Researcher: The site on this HD domain-containing protein from Paenibacillus is mostly helical, with acids, bases and amides scattered among greasy side chains. An antibody has to cover the nonpolar patches without stranding the polar groups it buries.

The target sequence is: MGIHTYFQSLTDLERIIRCPGKFRQLREGKDDSVEGKILEVADKLDQIYEAFTELQLGNTEKEFVVMYRNALIKIKGIKLHCVDYFLQHILPDIVNEGSRSPIDIEKITNEALAS

The starting antibody Fv is: VH: QVQLVQSGAEVKKPGSSVKVSCKASGYTLKLYALHWVRQAPGQGLEWIGYIYPLVDRQEYNQKFKDKATITADESTNTAYMELSSLRSEDTAVYYCARVKYALAYWGQGTLVTVSS VL: DIQMTQSPSTLSASVGDRVTITCSASSSVFNVHWYQQKPGKAPKLLIYTTSKLFSGVPARFSGSGSGTEFTLTISSLQPDDFATYYCHQVFYYPTTFGQGTKVEVK

Modelled complex:
Amino acid sequence: MGIHTYFQSLTDLERIIRCPGKFRQLREGKDDSVEGKILEVADKLDQIYEAFTELQLGNTEKEFVVMYRNALIKIKGIKLHCVDYFLQHILPDIVNEGSRSPIDIEKITNEALAS
Amino acid sequence: QVQLVQSGAEVKKPGSSVKVSCKASGYTLKLYALHWVRQAPGQGLEWIGYIYPLVDRQEYNQKFKDKATITADESTNTAYMELSSLRSEDTAVYYCARVKYALAYWGQGTLVTVSS
Amino acid sequence: DIQMTQSPSTLSASVGDRVTITCSASSSVFNVHWYQQKPGKAPKLLIYTTSKLFSGVPARFSGSGSGTEFTLTISSLQPDDFATYYCHQVFYYPTTFGQGTKVEVK
């Protein structure tokens, strides 16, 4: 399965935002509320990855659709540069790969982002 | 066919303002981020900012924060950039561009000339 | 702000030549995108995410690199390829372009 190849940009972004110091502009400041938001972004990226992987493998259980949708709804509300990068430059690749799923990933994604 | 059609060239005096339009067709404007980029004569490309209405996000290059205002009108599927307090160094071609992985679809450009 | 420096600024080449353009970032960036621009026209996306060929772009274009050093290669230059090329980083705001590399007829 080539799923991990298509998610390399996502896992690389997550590693960068969890790592202190090196990409400071993505971590925006030092106060606890910003650090908490960065960790929340990382956690939601994990949930998106997990849920999408299951959906791509043909697991159509509602819990993975709900996990995917809810993670997207939550992450889009976090006003950080790393979320901008994810939404504009990573998520389209994920959605494009989702065209193989029996679930309409593009529709779910657009509906989640619109809510 | 994704298409971005910009308003025509403008000649402006210093101190005035201009509003450049970017009409989208072949897609719903709000669903993708739309960026503005400028290019002064004989120079390279410079990023101004973006708007992404679906997710209520907007950012500006700090250099342009007090110069440019980017808006979108969903009812006409049209984005706008207004430039205020124009100076001669604002003379440039201004492009709108839509993201798909990167800036994949560009308008034809709008030349704004600022001269006395 | 991340400065993107392209090398060379101007390159004279003949049809059939292998052309290599480099882009150097002032700090480590994640990826770059490459654009082609001809006089009087808007830029055109060639390569996204360092190495991925955009739809409709000829296979003679390729990209590589990581960290601070990135390369655009044209394997066999064609008449349509005389143009100016820009790299672009979008990982940090403000997003920044290289100053451009003009590829012209030798």
């Amino acid at each position: 399965m080539g799923i991990h190849t298509y998610f390399q940009s996502l896992t690389d972004l997550e590693r960068i935002i969890r790592c202190p110091g090196k990409f400071r502009q993505l971590r925006e400041g030092k106060d606890d509320s910003v650090e908490g938001k960065i960790l929340e972004v990382a956690d939601k990226l994990d949930q998106i990855y997990e849920a999408f992987t299951e959906l791509q493998l043909g697991n159509t259980e509602k819990e993975f659709v709900v996990m995917y949708r809810n993670a997207l709804i939550k992450i889009k509300g976090i006003k950080l540069h790393c979320v901008d990068y994810f939404l504009q430059h990573i998520l389209p690749d994920i959605v494009n790969e989702g065209s193989r799923s029996p679930i309409d990933i593009e529709k779910i994604t657009n509906e989640a982002l619109a809510s | 066919q994704v298409q971005l059609v910009q308003s025509g060239a403008e000649v402006k005096k210093p101190g005035s303002s201009v509003k450049v339009s970017c009409k989208a067709s072949g897609y719903t404007l709000k669903l993708y981020a739309l960026h503005w980029v400028r290019q002064a004569p004989g120079q390279g490309l410079e990023w101004i900012g973006y708007i992404y209405p679906l997710v209520d996000r907007q950012e500006y290059n700090q250099k342009f924060k007090d110069k440019a205002t980017i808006t979108a009108d969903e009812s006409t599927n049209t984005a706008y950039m207004e430039l205020s307090s124009l100076r001669s160094e604002d003379t440039a071609v201004y492009y709108c561009a839509r993201v798909k992985y990167a800036l994949a679809y560009w308008g034809q450009g709008t030349l704004v000339t600022v001269s006395s | 702000d991340i400065q993107m420096t392209q090398s060379p600024s101007t390159l004279s080449a003949s049809v059939g030549d292998r052309v290599t353009i480099t882009c150097s970032a002032s700090s480590s960036v994640f990826n770059v995108h490459w654009y082609q621009q001809k006089p009087g026209k808007a830029p055109k996306l060639l390569i996204y995410t360092t190495s991925k060929l955009f739809s409709g772009v000829p296979a003679r274009f390729s990209g590589s690199g990581s960290g601070t050093e990135f390369t655009l290669t044209i394997s066999s230059l064609q008449p349509d390829d005389f143009a100016t090329y820009y790299c672009h980083q979008v990982f940090y705001y403000p997003t920044t372009f290289g100053q451009g590399t003009k590829v012209e007829v030798k």

Modeller: Every structure and binding effect here is inferred by computation, not observed. Numbering runs sequentially along each chain. Binder residues are marked heavy or light, and the rest are the target's. Each trial is compared with the baseline, the best design so far.

Researcher: What does heavy R57M, in CDR-H2, do?

Modeller: It is predicted to impair binding severely. The arginine forms a salt bridge with D84, hydrogen bonds to the backbone of K76, I78 and L80, and lies against V83 and L87. Methionine keeps a long, flexible chain but cannot supply those polar bonds, which may be why no reliable pose emerges.

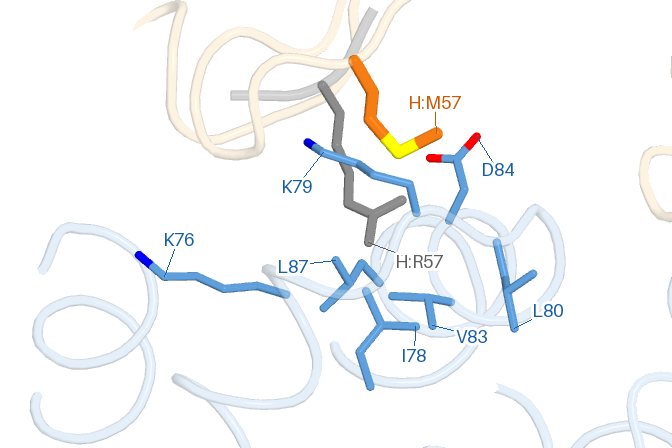
Heavy R57M near K76, I78, L80 and D84, with the old side chain gray, the new one orange and target residues blue. Dashes in these pictures mark polar contacts in a single prediction; the text counts only contacts that most of the models share.

Researcher: And light Y93E, in CDR-L3?

Modeller: That is a poorer predicted binder. The tyrosine rests on H81 and D84 and hydrogen bonds to the latter. The variant's placement is uncertain, but glutamate would plausibly put one negative charge beside another.

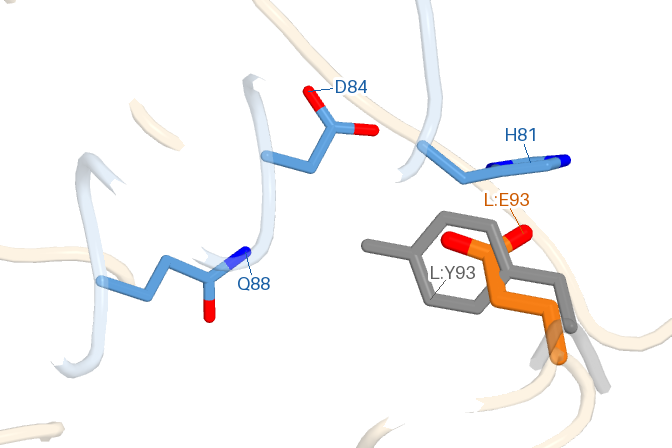
Light Y93E with H81, D84 and Q88.

Researcher: How does light F30Y, in CDR-L1, fare?

Modeller: It is about level by the score, so phenylalanine stays. That ring touches D12, I16 and Y85, whereas tyrosine keeps only I16. Heavy Y101 also leaves P92, and light K52 loses its salt bridge to D93. These losses don't explain the unchanged result.

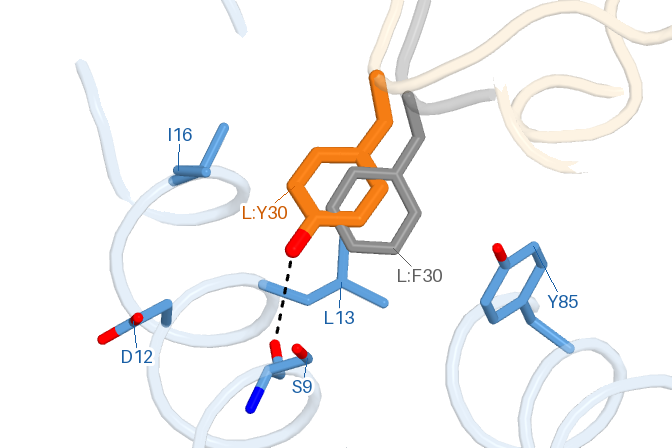
Light F30Y with D12, I16 and Y85.

Researcher: What about light V90P, in CDR-L3?

Modeller: It is predicted to boost binding and enters the baseline. Valine contacts Y85 and H89, proline only Y85, so extra contact is not the reason. Proline restricts the backbone and may hold the loop in a useful shape.

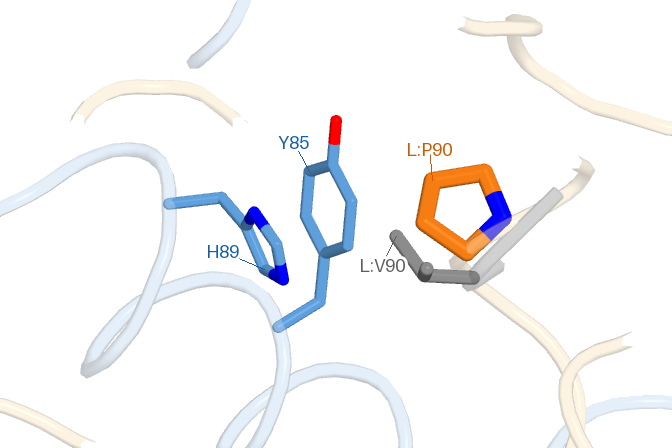
Light V90P with Y85 and H89.

Researcher: Suppose we combine heavy Y50W, Y52T and V99Y with light Y92D.

Modeller: The combination is far inferior by the score. In the baseline, all three heavy residues press against Q88, heavy Y50 hydrogen bonds to D84, and light Y92 lies on Q25. Reshaping so much around Q88 could spoil the fit, but the variant has no dependable pose and no single edit can be blamed.

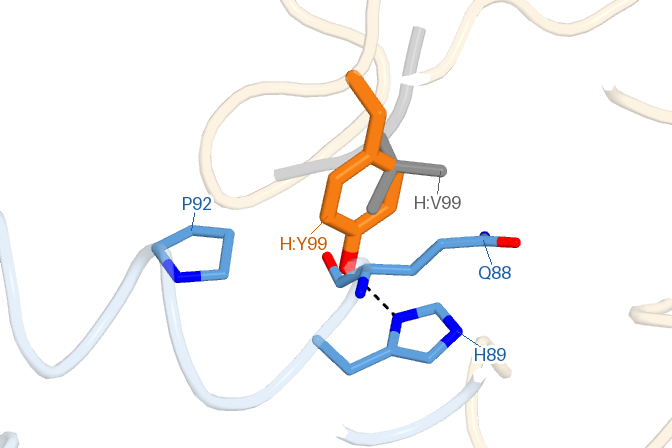
Heavy V99Y with Q88, H89 and P92.

Researcher: And heavy Y50K with light K52L, F91V and Y92I?

Modeller: Predicted binding is greatly diminished, and the antibody is not placed with confidence. Light K52 had touched T5, and three aromatic rings go at once, including light F91 from among L13, L26, C82 and Y85. Lost packing is a reasonable guess, though the edits can't be separated.

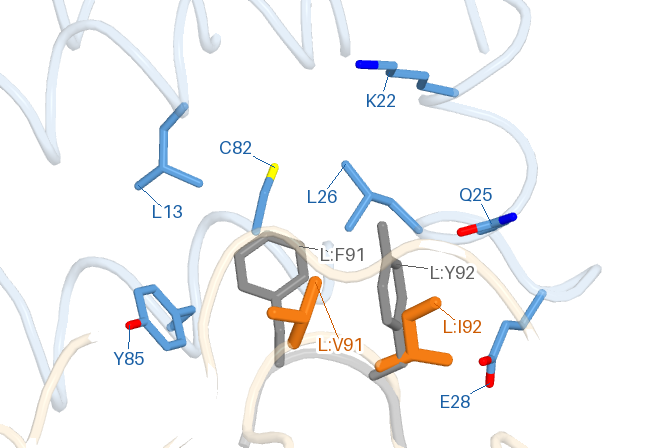
Light F91V and Y92I near L13, Q25, L26 and Y85, with the variant laid onto the earlier pose.

Researcher: What happens with heavy Y50T alone, in CDR-H2?

Modeller: It is a much poorer predicted binder, with no convincing pose. Tyrosine lies against Q88 while its hydroxyl reaches D84. Threonine has a hydroxyl too, but probably on too short a side chain to do both jobs.

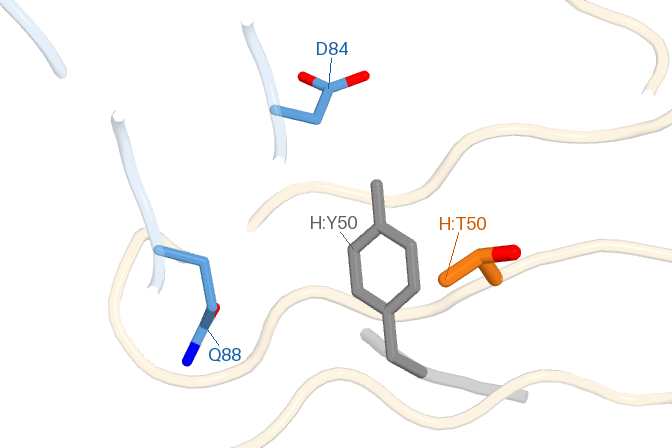
Heavy Y50T with D84 and Q88.

Researcher: How about heavy R57Y?

Modeller: This edit is predicted to impair binding sharply, and the pose is unresolved. Tyrosine can donate a hydrogen bond, but it cannot replace the salt bridge to D84. Its failing alongside methionine suggests that positive charge matters here.

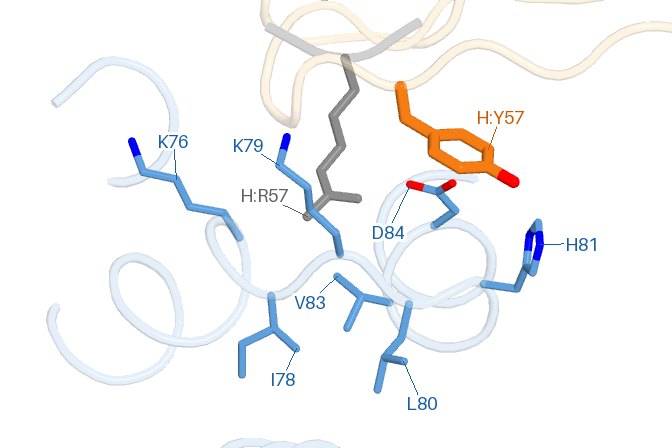
Heavy R57Y with K76, I78, K79 and D84.

Researcher: And heavy Y52N, in the same loop?

Modeller: By the score it is greatly inferior. The tyrosine ring covers L87 and Q88, and a small polar amide would probably leave that surface poorly filled. That is an inference, since the variant lacks a trustworthy pose.

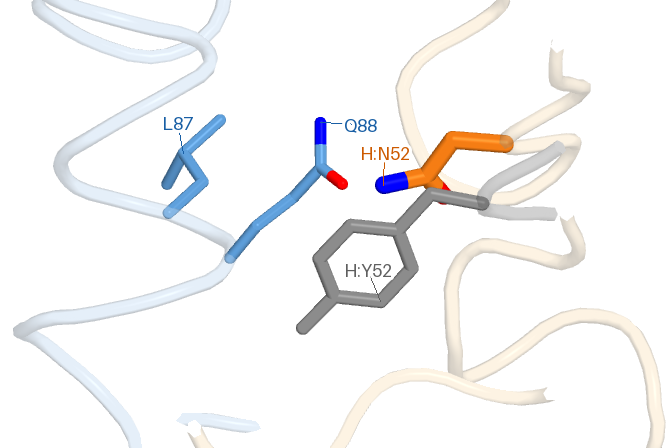
Heavy Y52N with L87 and Q88.

Researcher: What does heavy Y101H do in CDR-H3?

Modeller: It makes a better predicted binder and is carried forward. The backbone hydrogen bond to H89 survives, and where tyrosine merely rested against D93, histidine hydrogen bonds to it. The smaller polar ring seems a better partner for that acid. Light F91 and Y92 also gain contact with H81.

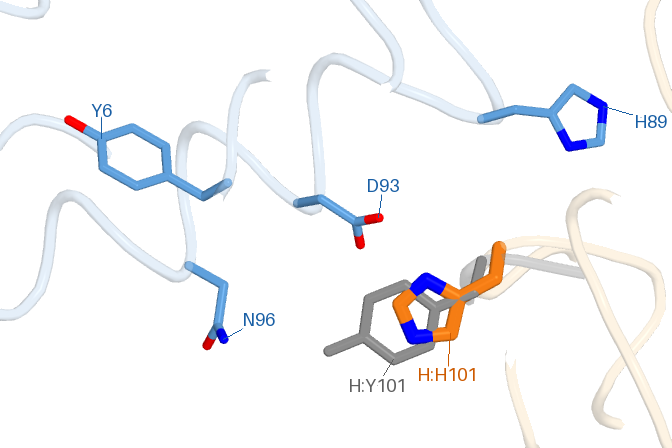
Heavy Y101H with H89, D93 and N96.

Researcher: Take heavy L31S and L54W together with light S28T and Y93T.

Modeller: They are predicted to diminish binding greatly, and the antibody adopts a different pose. Heavy L54 sat on N110, L113 and A114, but tryptophan finds no stable partner. Light residue 93 trades H81 and D84 for E97 and R100. The other two, once grazing N110 and K22, now lie near T60 and R18. Which edit drives the move is unclear.

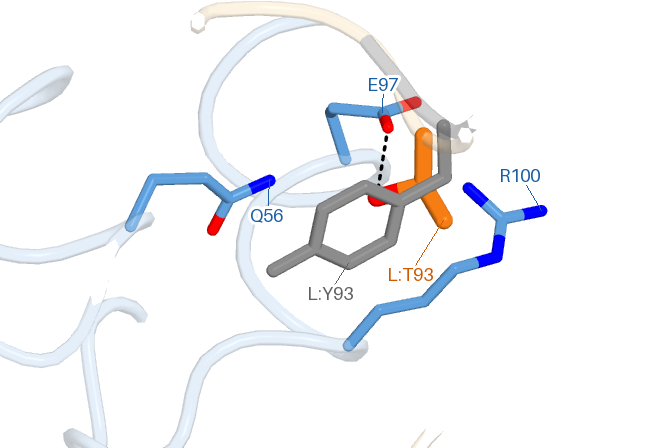
Light Y93T with Q56, E97 and R100, with the old binder laid onto the new pose.

Researcher: What about heavy R57K?

Modeller: Predicted binding is essentially unchanged, and the baseline keeps arginine. Lysine gives up the backbone bonds to I78 and L80 but retains the one to K76, the contact with L87 and the salt bridge to D84. Taken with methionine and tyrosine, this points to a long, positively charged donor as the requirement.

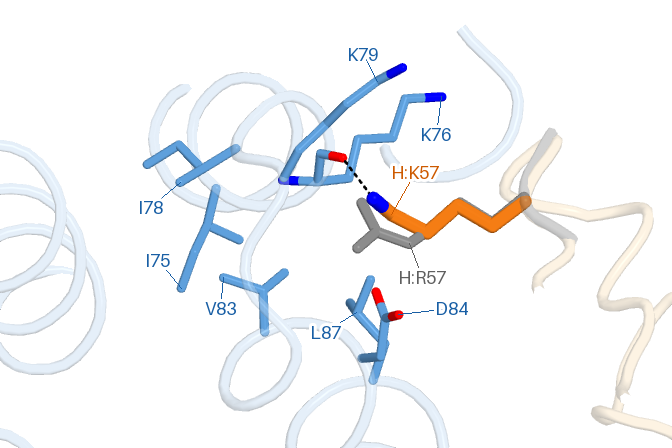
Heavy R57K with K76, I78, D84 and L87.

Researcher: How does light F91N, in CDR-L3, compare?

Modeller: It is inferior by the score. Phenylalanine nestles among L13, H81, C82 and Y85, while asparagine only brushes H81 and Y85. Light F30 also loses D12, L13 and Y85. Heavy H101 gains some packing on D93, but apparently too little to offset a vacated, largely nonpolar patch.

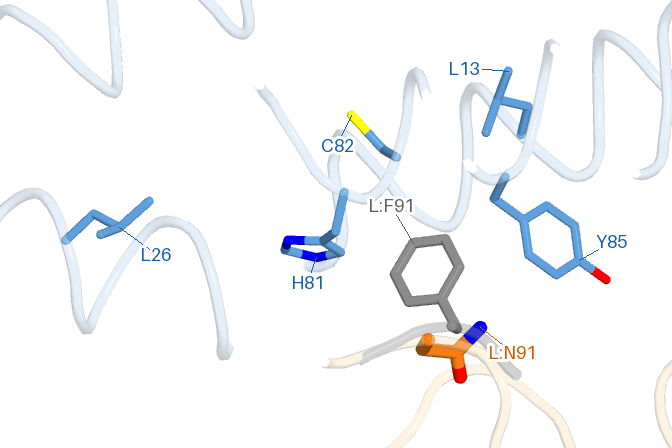
Light F91N with L13, H81, C82 and Y85.

Researcher: And heavy V55F, in CDR-H2?

Modeller: That is a far poorer predicted binder. Valine tucks against L87 and L113. Phenylalanine is also hydrophobic, so its bulk or shape is the likelier problem, although there is no firm pose to show a clash.

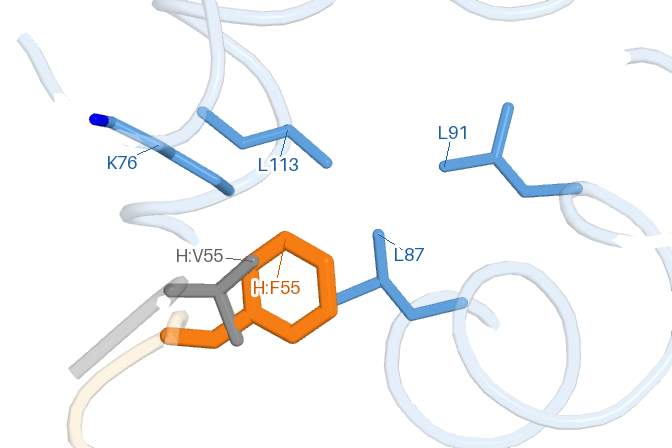
Heavy V55F with K76, L87, L91 and L113.

Researcher: What of its neighbour, heavy D56G?

Modeller: The score hardly moves, so the edit is not kept. Aspartate only skims K79, and glycine has no lasting contact. Heavy V55 exchanges L87 for K76. The acidic side chain appears to contribute little.

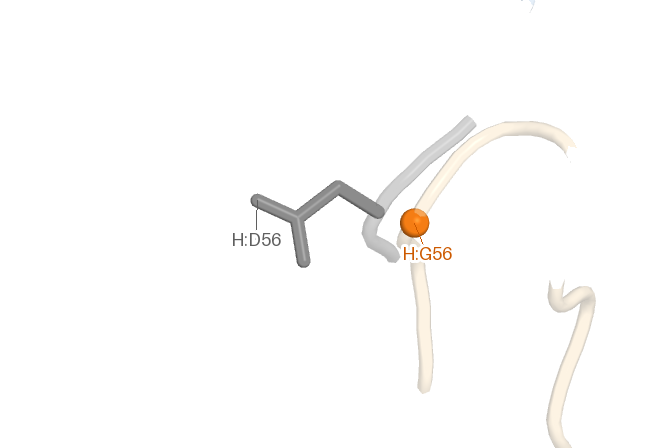
Heavy D56G, with no target residue close enough to draw.

Researcher: Now consider heavy R57K and A104G with light N31P and T49N.

Modeller: Together they are predicted to improve binding, and all four join the baseline. Lysine again holds D84 and the K76 backbone. In CDR-L1, light P31 settles on Y85, which asparagine scarcely reached. In CDR-L2, light N49 grazes S9 as well as Y85, while heavy residue 104 stays off the target. Heavy L54 loses N110, and light F30 loses Y85. Lysine alone was neutral, so the gain presumably involves the others, but none is isolated.

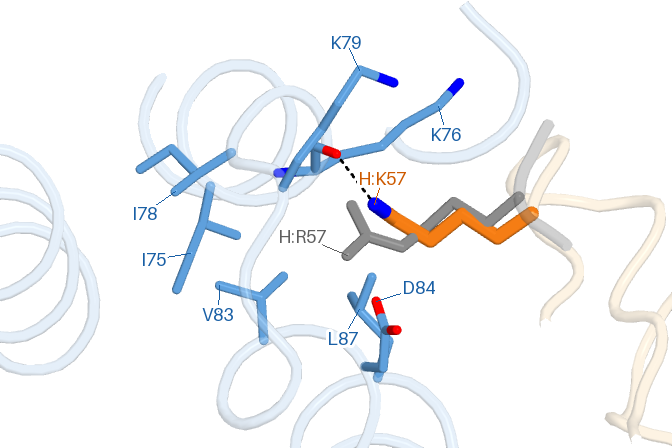
Heavy R57K with K76, D84 and L87.

Researcher: What does light Y93Q do?

Modeller: It is neither a better nor a poorer predicted binder, and tyrosine remains. Glutamine preserves the H81 contact and the hydrogen bond to D84, and adds a backbone hydrogen bond with H81. Heavy L54 regains N110. Given the glutamate result, a neutral donor that reaches D84 seems to matter more than a ring.

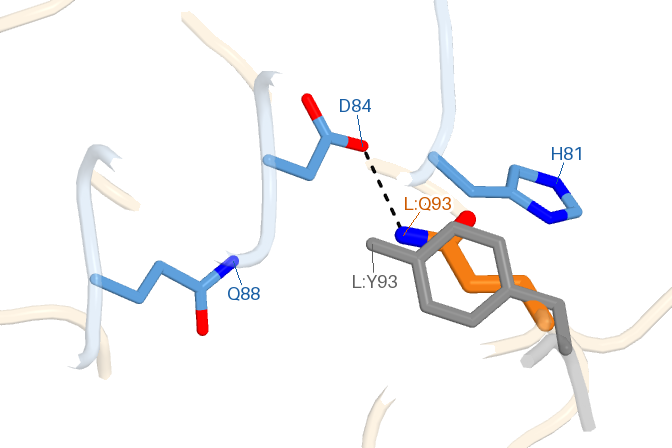
Light Y93Q with H81, D84 and Q88.

Researcher: Which design is best overall?

Modeller: The one carrying heavy R57K, Y101H and A104G with light N31P, T49N and V90P. It is far superior to the start by the score, and its predicted interface is confident.

Its sequence is: VH: QVQLVQSGAEVKKPGSSVKVSCKASGYTLKLYALHWVRQAPGQGLEWIGYIYPLVDKQEYNQKFKDKATITADESTNTAYMELSSLRSEDTAVYYCARVKHALGYWGQGTLVTVSS VL: DIQMTQSPSTLSASVGDRVTITCSASSSVFPVHWYQQKPGKAPKLLIYNTSKLFSGVPARFSGSGSGTEFTLTISSLQPDDFATYYCHQPFYYPTTFGQGTKVEVK

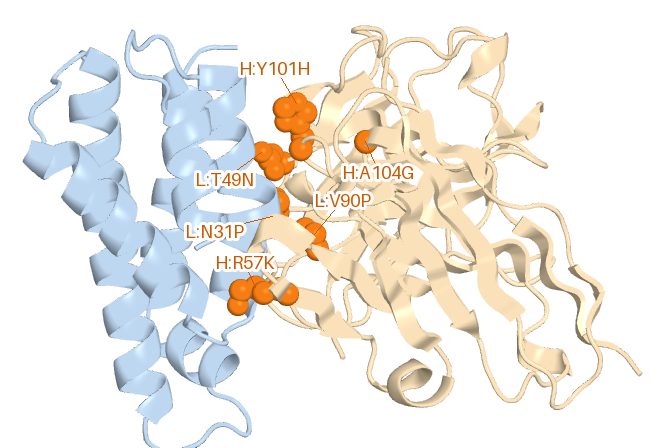
The final complex, with the target pale blue, the binder pale orange and side chains that differ from the start as orange spheres.

Researcher: So what does this target want from a binder?

Modeller: The predictions favor surrounding D84 with hydrogen bond donors: arginine or lysine at heavy 57, tyrosine at heavy 50, and tyrosine or glutamine at light 93. They also favor histidine at heavy 101 for D93. For packing, they prefer tyrosine at heavy 52 over L87 and Q88, compact valine at heavy 55 beside L113, and phenylalanine at light 91 against L13 and Y85. Proline suits light 90, while proline at light 31 has support only as part of a group.

The changes they disfavor are removing the charge at heavy 57, putting an acid at light 93, crowding heavy 55, and swapping the rings at heavy 50, heavy 52 or light 91 for small polar side chains.